# Designing an antibody Fv against an mRNA interferase

The target is an mRNA interferase from the Terrabacteria group, a type of bacterial toxin that cleaves messenger RNA. Its site combines exposed loops with a helical surface bearing both charged and nonpolar side chains.

Target sequence: MTERSLRPWQVWWVDFNPRIGHEQAGLRPAVVISTAFECALPNGLTIVVPCTNTDRSLPYQPRLGSLNQPTFAMCDHVKSISQQRLRRRHSARITPEEIDRIKFALRGIIDIN

Starting Fv: VH: QVQLVQSGAEVKKPGSSVKVSCKASGGSVSKQLLSWVRQAPGQGLEWMGWIFSFLEATNYAQKFQGRVIITADESSNTAYMELNSLKSEDTAVYYCAKIDPVVQLDGGLKLVYFINIWGQGTMVTVSS VL: DIVLTQTPLSLPVSLGDQASISCRSSQSLQLGEGINGLHWYLQKPGQSPKLLIYKATDRASGVPDRFSGSGSGTDFTLKISRVEAEDLGVYFCSQVSQSPRITFGAGTKLELK

This is the structural model for those sequences.
């Protein structure tokens, strides 16, 4: 079974490096936004939206209510990471409405159709 | 381009509440970062708060926290600002305004925010 | 809180004059190299404010090139190369924080002598 295979809109616990001077020590959730095609590429990379449990009331950080704890998708911090940083899959599934909000936020800050 | 049309002037007594409406056209009210700003007669501009309802976010200026409620109704395409416990110093023109970002790349994505579009304003007079 | 101080508060002119309005910020408004979060508005009598300049130097759509903005960090200037009757009114500078939270200068009234 390939339930551990990387797929769009999965949430993973991610080890964000480096540590010095800005420490989010430990693992943080992130939403995979790479397409299924990009997830399957052998380049060892994926594009994610990092999450935070801090409600900063920012306009481009929509809440993810489907996770067990208060979680906010930092769409303004979207980044490419090594797949080796993906430590384990989060058990929660984000909803279609939450996906739509992340897509809308990303379209407001990235010039895509 | 989004346009913002506000409700008409109101006269209120101290201790009452006012609810000013802001109807959007040319776009969904829920998909706008909408701010409320007021201007007392002969005075400067004062930010009150904003809503981005599609992304379920609100933020209030500390001065108005607990007295102001900003909402949006997608079915009527209208945002609202309700100010409670009115005092004479709340006499002002109240504006709804659209905040836009400009995306800048400087070691990552940076958002520079500014008010781009203003409603026509709503005069609220608080007098005995 | 960021305080914006405008000078002068009143600027009497004749039509055709150059005009210059200053805005000083209590904190740096520089967000990156060449990026400043300072904006200018004109409020004509009986009207709502209207965007003139954003990011210190960029003219909004439809704003004539006789309007120019300059400055960085804490010191900013709006210039009008040749004042026309339609330019009369109150000019405000404004900043929006990363939160976003908004403050305004007290305004400069551009008026005929």
């Amino acid at each position: 079974m390939t339930e551990r295979s990387l797929r769009p809109w999965q949430v993973w616990w991610v080890d964000f490096n480096p540590r010095i001077g800005h420490e989010q020590a430990g693992l943080r959730p992130a939403v995979v936004i790479s397409t299924a095609f990009e997830c399957a590429l052998p380049n060892g990379l994926t594009i994610v939206v990092p999450c935070t449990n801090t409600d900063r009331s920012l306009p481009y950080q929509p809440r993810l209510g489907s996770l067990n704890q208060p979680t906010f998708a930092m769409c303004d911090h979207v980044k490419s990471i090594s797949q080796q940083r993906l430590r384990r899959r989060h058990s929660a599934r984000i909803t279609p409405e939450e996906i739509d909000r992340i897509k809308f936020a990303l379209r407001g800050i990235i010039d895509i159709n | 381009q989004v346009q913002l049309v506000q409700s008409g002037a109101e006269v209120k007594k101290p201790g009452s509440s006012v609810k000013v409406s802001c109807k959007a056209s040319g776009g969904s009210v829920s998909k706008q970062l909408l701010s409320w700003v007021r201007q007392a007669p002969g005075q400067g501009l004062e930010w009150m708060g904003w809503i981005f309802s599609f992304l379920e976010a609100t933020n209030y200026a500390q001065k108005f926290q607990g007295r102001v409620i900003i909402t949006a109704d997608e079915s009527s395409n209208t945002a609202y600002m309700e100010l409670n416990s009115l005092k004479s110093e709340d006499t002002a023109v109240y504006y709804c305004a659209k905040i836009d970002p400009v995306v800048q790349l400087d070691g990552g994505l940076k958002l520079v925010y500014f008010i781009n579009i203003w409603g026509q304003g709503t005069m609220v007079t608080v007098s005995s | 809180d960021i305080v914006l101080t405008q000078t002068p508060l009143s600027l009497p002119v004749s039509l055709g004059d150059q005009a210059s309005i200053s805005c000083r910020s209590s904190q740096s408004l520089q967000l990156g190299e060449g990026i400043n979060g300072l904006h200018w508005y004109l409020q004509k009598p009986g009207q709502s404010p209207k965007l003139l300049i954003y990011k210190a130097t960029d003219r909004a759509s439809g704003v004539p090139d006789r309007f120019s903005g300059s400055g960085s960090g804490t010191d900013f200037t709006l210039k009008i190369s040749r004042v026309e009757a339609e330019d009369l009114g109150v000019y405000f500078c404004s900043q929006v924080s990363q939160s976003p939270r908004i403050t305004f200068g007290a305004g400069t009234k551009l008026e005929l002598k």

Numbering is sequential along each chain. Binder residues are labelled VH or VL, and unlabelled residues belong to the target. The site's loops supply Arg56 through Tyr60, Asp76 and Val78, while its helical part includes Asp100, Arg101, Phe104, Ala105 and Ile109. All structures and outcomes here come from computational prediction, not measurement.

1. The first round combines VH N59Q and VH P101L. VH Asn59 grazes Ser57, and VH Pro101 rests against Tyr60. The pair is predicted to improve binding greatly and becomes the baseline. The glutamine hydrogen-bonds to the Ser57 backbone, the leucine keeps the Tyr60 contact, and VH Leu111 now meets Asp76. Longer side chains may fit this loop better, though neither substitution is tested alone.

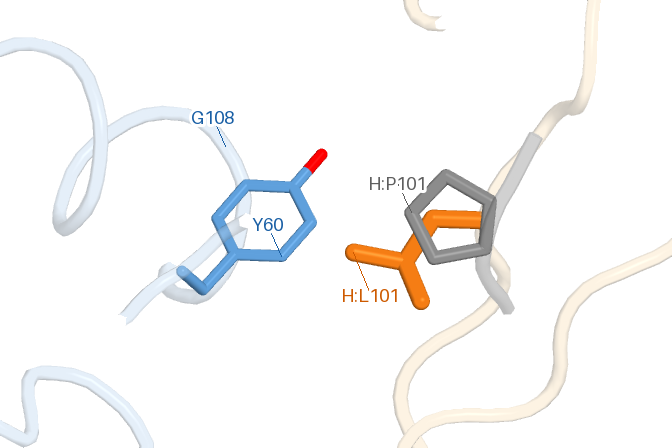
VH P101L beside Tyr60 and Gly108, with the old side chain gray, the new one orange and target residues blue. Dashes in these pictures mark polar contacts in a single prediction; the text goes by what most predictions agree on, which may be fewer bonds.

2. VL S99P and VL P100I replace a serine that skims Ser57 through Pro59 and a proline lying against Pro59. The variant is a poorer predicted binder and is set aside. The isoleucine still meets Pro59, but the hydrogen bond to Ser57 disappears, as do contacts of VH Leu55 with Tyr60 and VH Leu111 with Ile109. Moving the proline may reshape the loop and shift the whole interface.

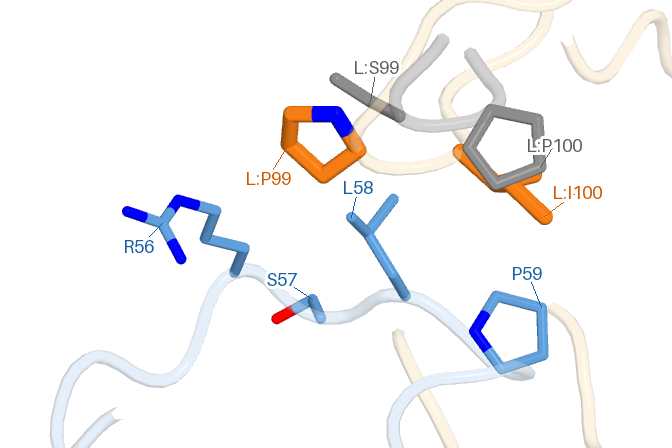
VL S99P and VL P100I beside the target's Arg56 through Pro59.

3. Next come VH F54Y and VH Y113K. VH Phe54 contacts Arg101 and Phe104, its backbone hydrogen-bonding to the arginine, while VH Tyr113 lies against Pro59 and Tyr60. The calculation strongly disfavors the pair, so the baseline stands. No reliable bound arrangement emerges. An added hydroxyl or charge may be costly to bury, but no contacts are available to show this.

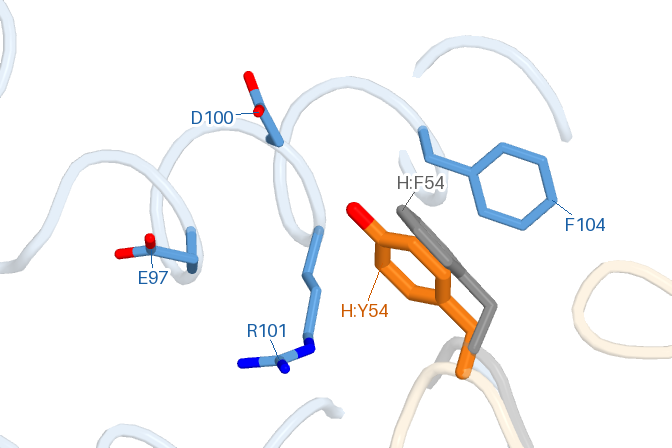
VH F54Y, overlaid on the baseline pose, near Asp100, Arg101 and Phe104.

4. VH L55I accompanies VH L111Y. VH Leu55 touches Tyr60, Arg101, Phe104 and Ala105, and VH Leu111 touches Asp76 and Ile109. These substitutions are predicted to impair binding severely and are dropped. The Fv can no longer be placed with confidence. Isoleucine's branch near the backbone, tyrosine's bulk, or both may spoil the fit.

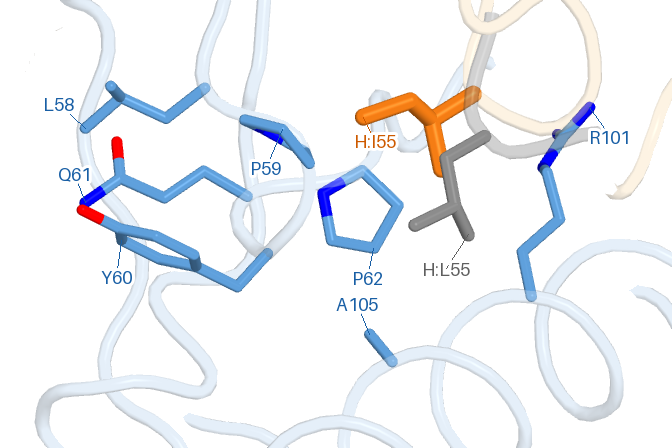
VH L55I among Pro59, Tyr60, Pro62, Arg101 and Ala105.

5. VH T58W and VH L109I alter a threonine that brushes Ser57 and a leucine that contacts the target's Ile109. The result is a better predicted binder and the new baseline. The tryptophan remains marginal to the interface, while VH Ile109 reaches both Asp76 and target Ile109, and VH Leu111 loses its contact with the latter. A closer fit near Asp76 is plausible, although the tryptophan could contribute indirectly.

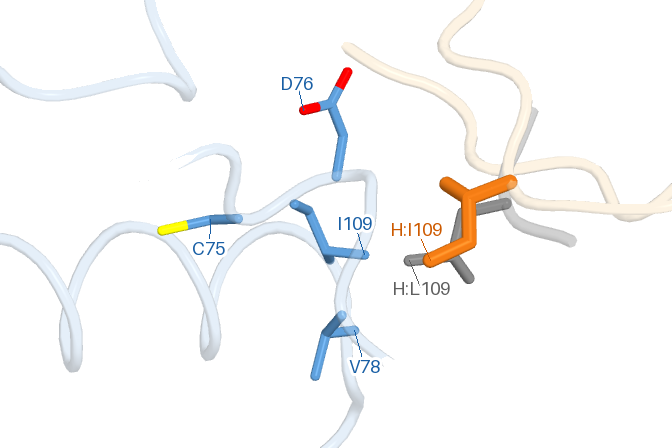
VH L109I near the target's Asp76, Val78 and Ile109.

6. VL Q30L changes a glutamine with no persistent target contact. Predicted binding is essentially unchanged, and the baseline is retained. The leucine finds no lasting partner either, probably because this position lies too far from the site.

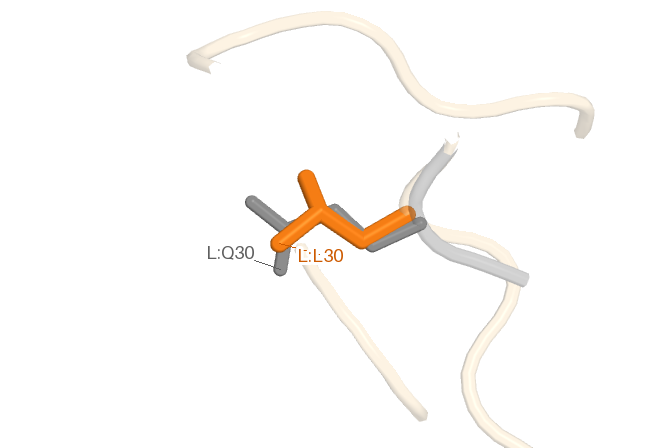
VL Q30L, with no target residue near enough to draw.

7. This round pairs VH K31W with VH I109K. VH Lys31 lies against Phe104, and VH Ile109 against Asp76 and target Ile109. The variant is a much poorer predicted binder and is discarded. Its bound position is uncertain. Lysine might seem a natural partner for Asp76, but burying its charge could cost more than a salt bridge returns, and the tryptophan could also crowd Phe104.

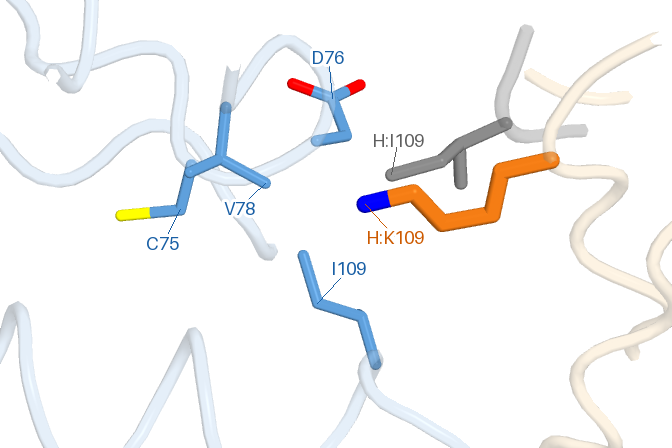
VH I109K near the target's Asp76, Val78 and Ile109.

8. VH L55I now accompanies VH E56N. VH Leu55 contacts Arg101, Phe104 and Ala105, and VH Glu56 forms a salt bridge with Arg101. The combination is strongly disfavored by the calculation and is not kept. The isoleucine trades Ala105 for Pro62, while the asparagine hardly reaches Arg101. Losing the charge pair is a likely cost, perhaps compounded by the altered packing.

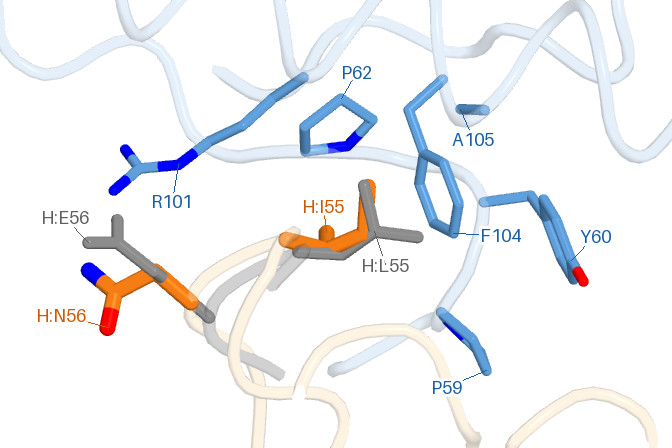
VH L55I and VH E56N with Pro62, Arg101, Phe104 and Ala105.

9. VH W50M and VH F52I replace aromatic residues that both meet Pro59, with VH Phe52 also touching Tyr60 and Phe104. The pair is predicted to impair binding greatly, leaving the baseline in place. No dependable complex is obtained. Flat rings often sit well against proline, and these aliphatic replacements may fail to reproduce that surface.

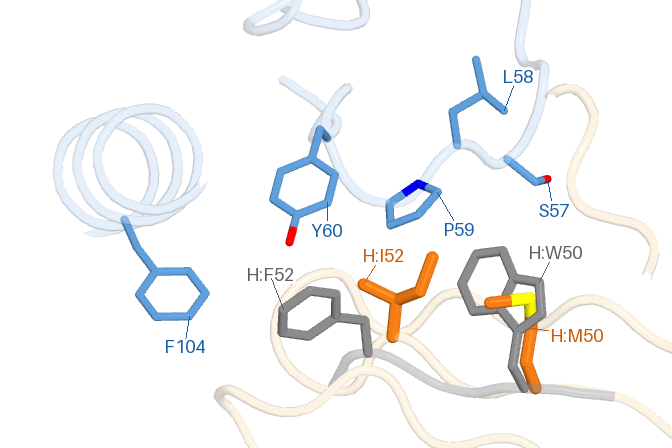
VH W50M and VH F52I, overlaid on the baseline pose, near Pro59, Tyr60 and Phe104.

10. VH L55V is tried with VL S99K. The leucine contacts Arg101, Phe104 and Ala105, while the serine skims Arg56 through Leu58. The calculation disfavors this variant, and it is dropped. The valine keeps Phe104 and gains Pro62 but loses Arg101 and Ala105, and the lysine stays peripheral. Valine's shorter reach may be responsible, though an effect of the lysine cannot be excluded.

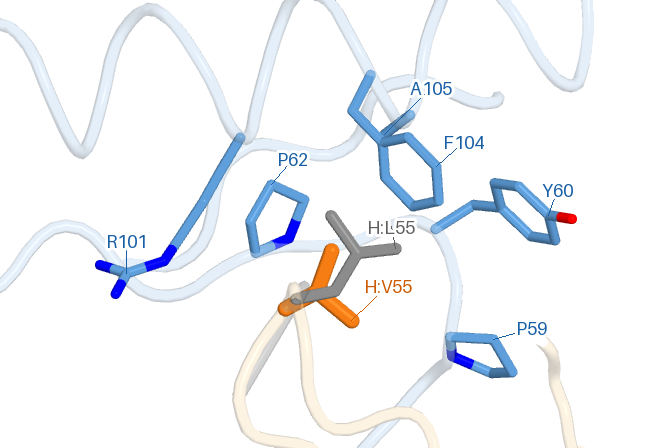
VH L55V among Pro62, Arg101, Phe104 and Ala105.

11. VH L55I and VH E56H revisit the leucine beside Arg101, Phe104 and Ala105 and the glutamate paired with Arg101. This is a poorer predicted binder, so the baseline holds. The isoleucine touches only Pro62 and Phe104, while the histidine hydrogen-bonds to Arg101. The variant differs from that of round 8 only at VH position 56, so its smaller penalty suggests that a hydrogen bond partly replaces the salt bridge.

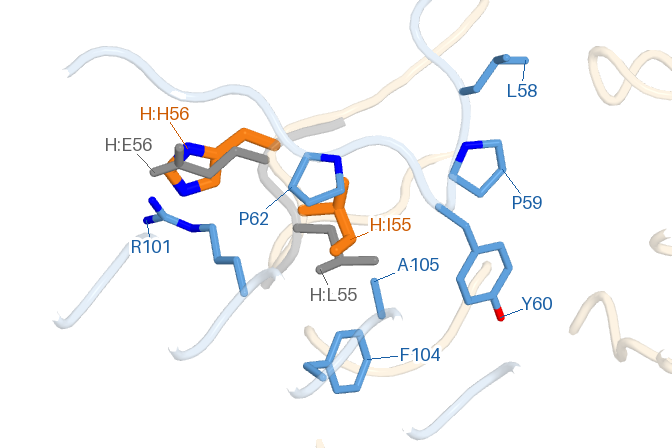
VH L55I and VH E56H with Pro62, Arg101 and Phe104.

12. VH F54L is made alone, at the phenylalanine that contacts Arg101 and Phe104 and makes a backbone hydrogen bond to the arginine. It is predicted to impair binding and is not adopted. Leucine retains only the Phe104 contact. The ring apparently both covers Arg101 and helps position the backbone for hydrogen bonding.

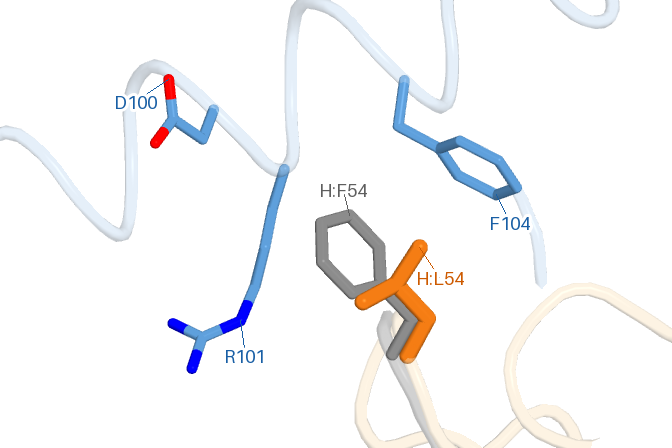
VH F54L beside Asp100, Arg101 and Phe104.

13. VH L111H replaces a leucine lying against Tyr60 and Asp76. The calculation strongly disfavors it, and the leucine stays. Histidine keeps Asp76 but loses Tyr60, and nearby VH Ile109 parts from Asp76. A flat, polar ring probably fits poorly here and disturbs the neighboring packing.

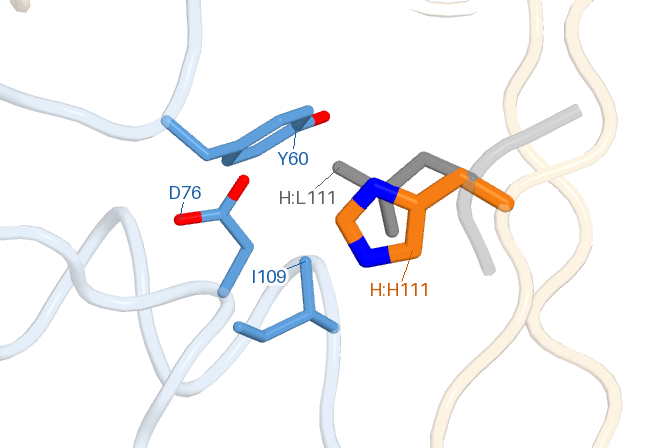
VH L111H near the target's Tyr60, Asp76 and Ile109.

14. VH Q59Y replaces the glutamine that hydrogen-bonds to the Ser57 backbone. Predicted binding stays about the same, and the baseline keeps glutamine. Tyrosine only grazes Ser57, so the hydrogen bond seems dispensable. This hints, without proving it, that VH P101L matters more in round 1.

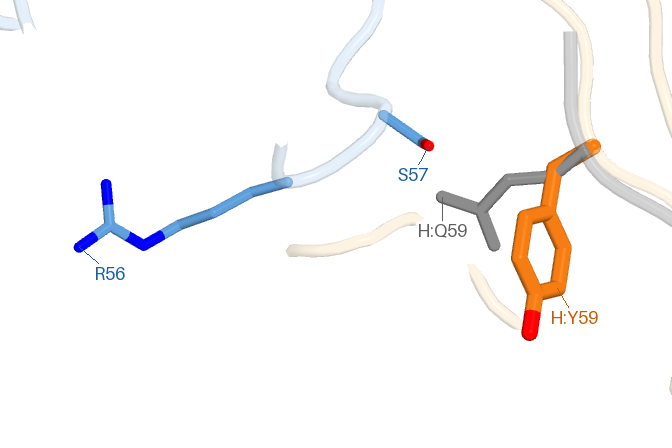
VH Q59Y beside Arg56 and Ser57.

15. VL P100L changes the proline that rests against Pro59. It is favored by the calculation and joins the baseline. Leucine reaches Leu58 as well as Pro59, and VH Leu55 and VH Ala57 gain contact with Pro59, although VH Phe52 loses Tyr60 and VH Tyr113 loses Pro59. Broader nonpolar coverage of the loop may explain the gain. The setback in round 2 may therefore reflect isoleucine's shape or the accompanying VL S99P.

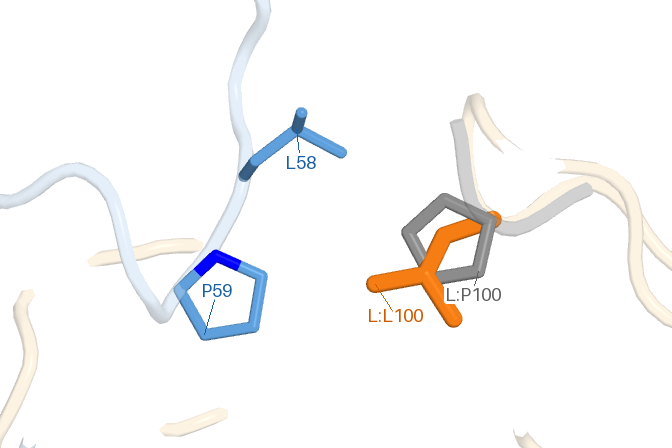
VL P100L beside Leu58 and Pro59.

The best design carries VH T58W, N59Q, P101L and L109I together with VL P100L. It is a far better predicted binder than the starting Fv, and its interface is modelled with confidence.

Final Fv: VH: QVQLVQSGAEVKKPGSSVKVSCKASGGSVSKQLLSWVRQAPGQGLEWMGWIFSFLEAWQYAQKFQGRVIITADESSNTAYMELNSLKSEDTAVYYCAKIDLVVQLDGGIKLVYFINIWGQGTMVTVSS VL: DIVLTQTPLSLPVSLGDQASISCRSSQSLQLGEGINGLHWYLQKPGQSPKLLIYKATDRASGVPDRFSGSGSGTDFTLKISRVEAEDLGVYFCSQVSQSLRITFGAGTKLELK

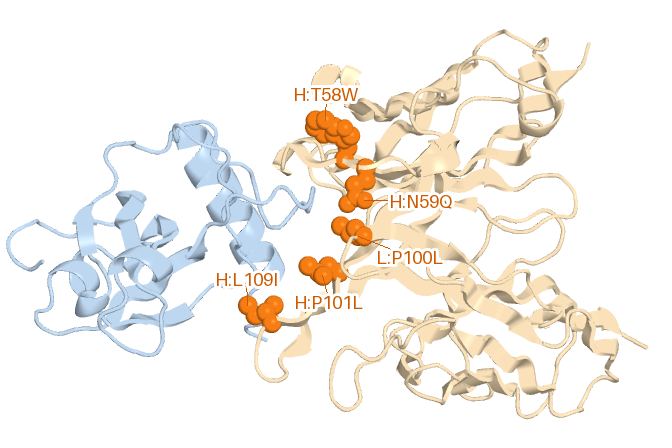
The final complex, with the target pale blue, the binder pale orange and side chains that differ from the start as orange spheres.

Against this target, the predictions favor a largely nonpolar surface with a well-placed negative charge. Arg101 and Phe104 are best served by VH Phe54 and, judging from paired substitutions, VH Leu55 and the salt-bridging VH Glu56. The loop from Leu58 to Tyr60 suits leucine at VL 100 and VH 101, alongside the rings of VH Trp50, VH Phe52 and VH Tyr113. Near Asp76, the aliphatic VH Ile109 and VH Leu111 are preferred despite the target's charge. VH 59 accepts either glutamine or tyrosine.

The clearest things to avoid are leucine at VH 54 and histidine at VH 111, each disfavored on its own. Paired substitutions also argue, less directly, against β-branched residues at VH 55, neutral ones at VH 56, lysine at VH 109 or VH 113, and removing the aromatic rings around Pro59.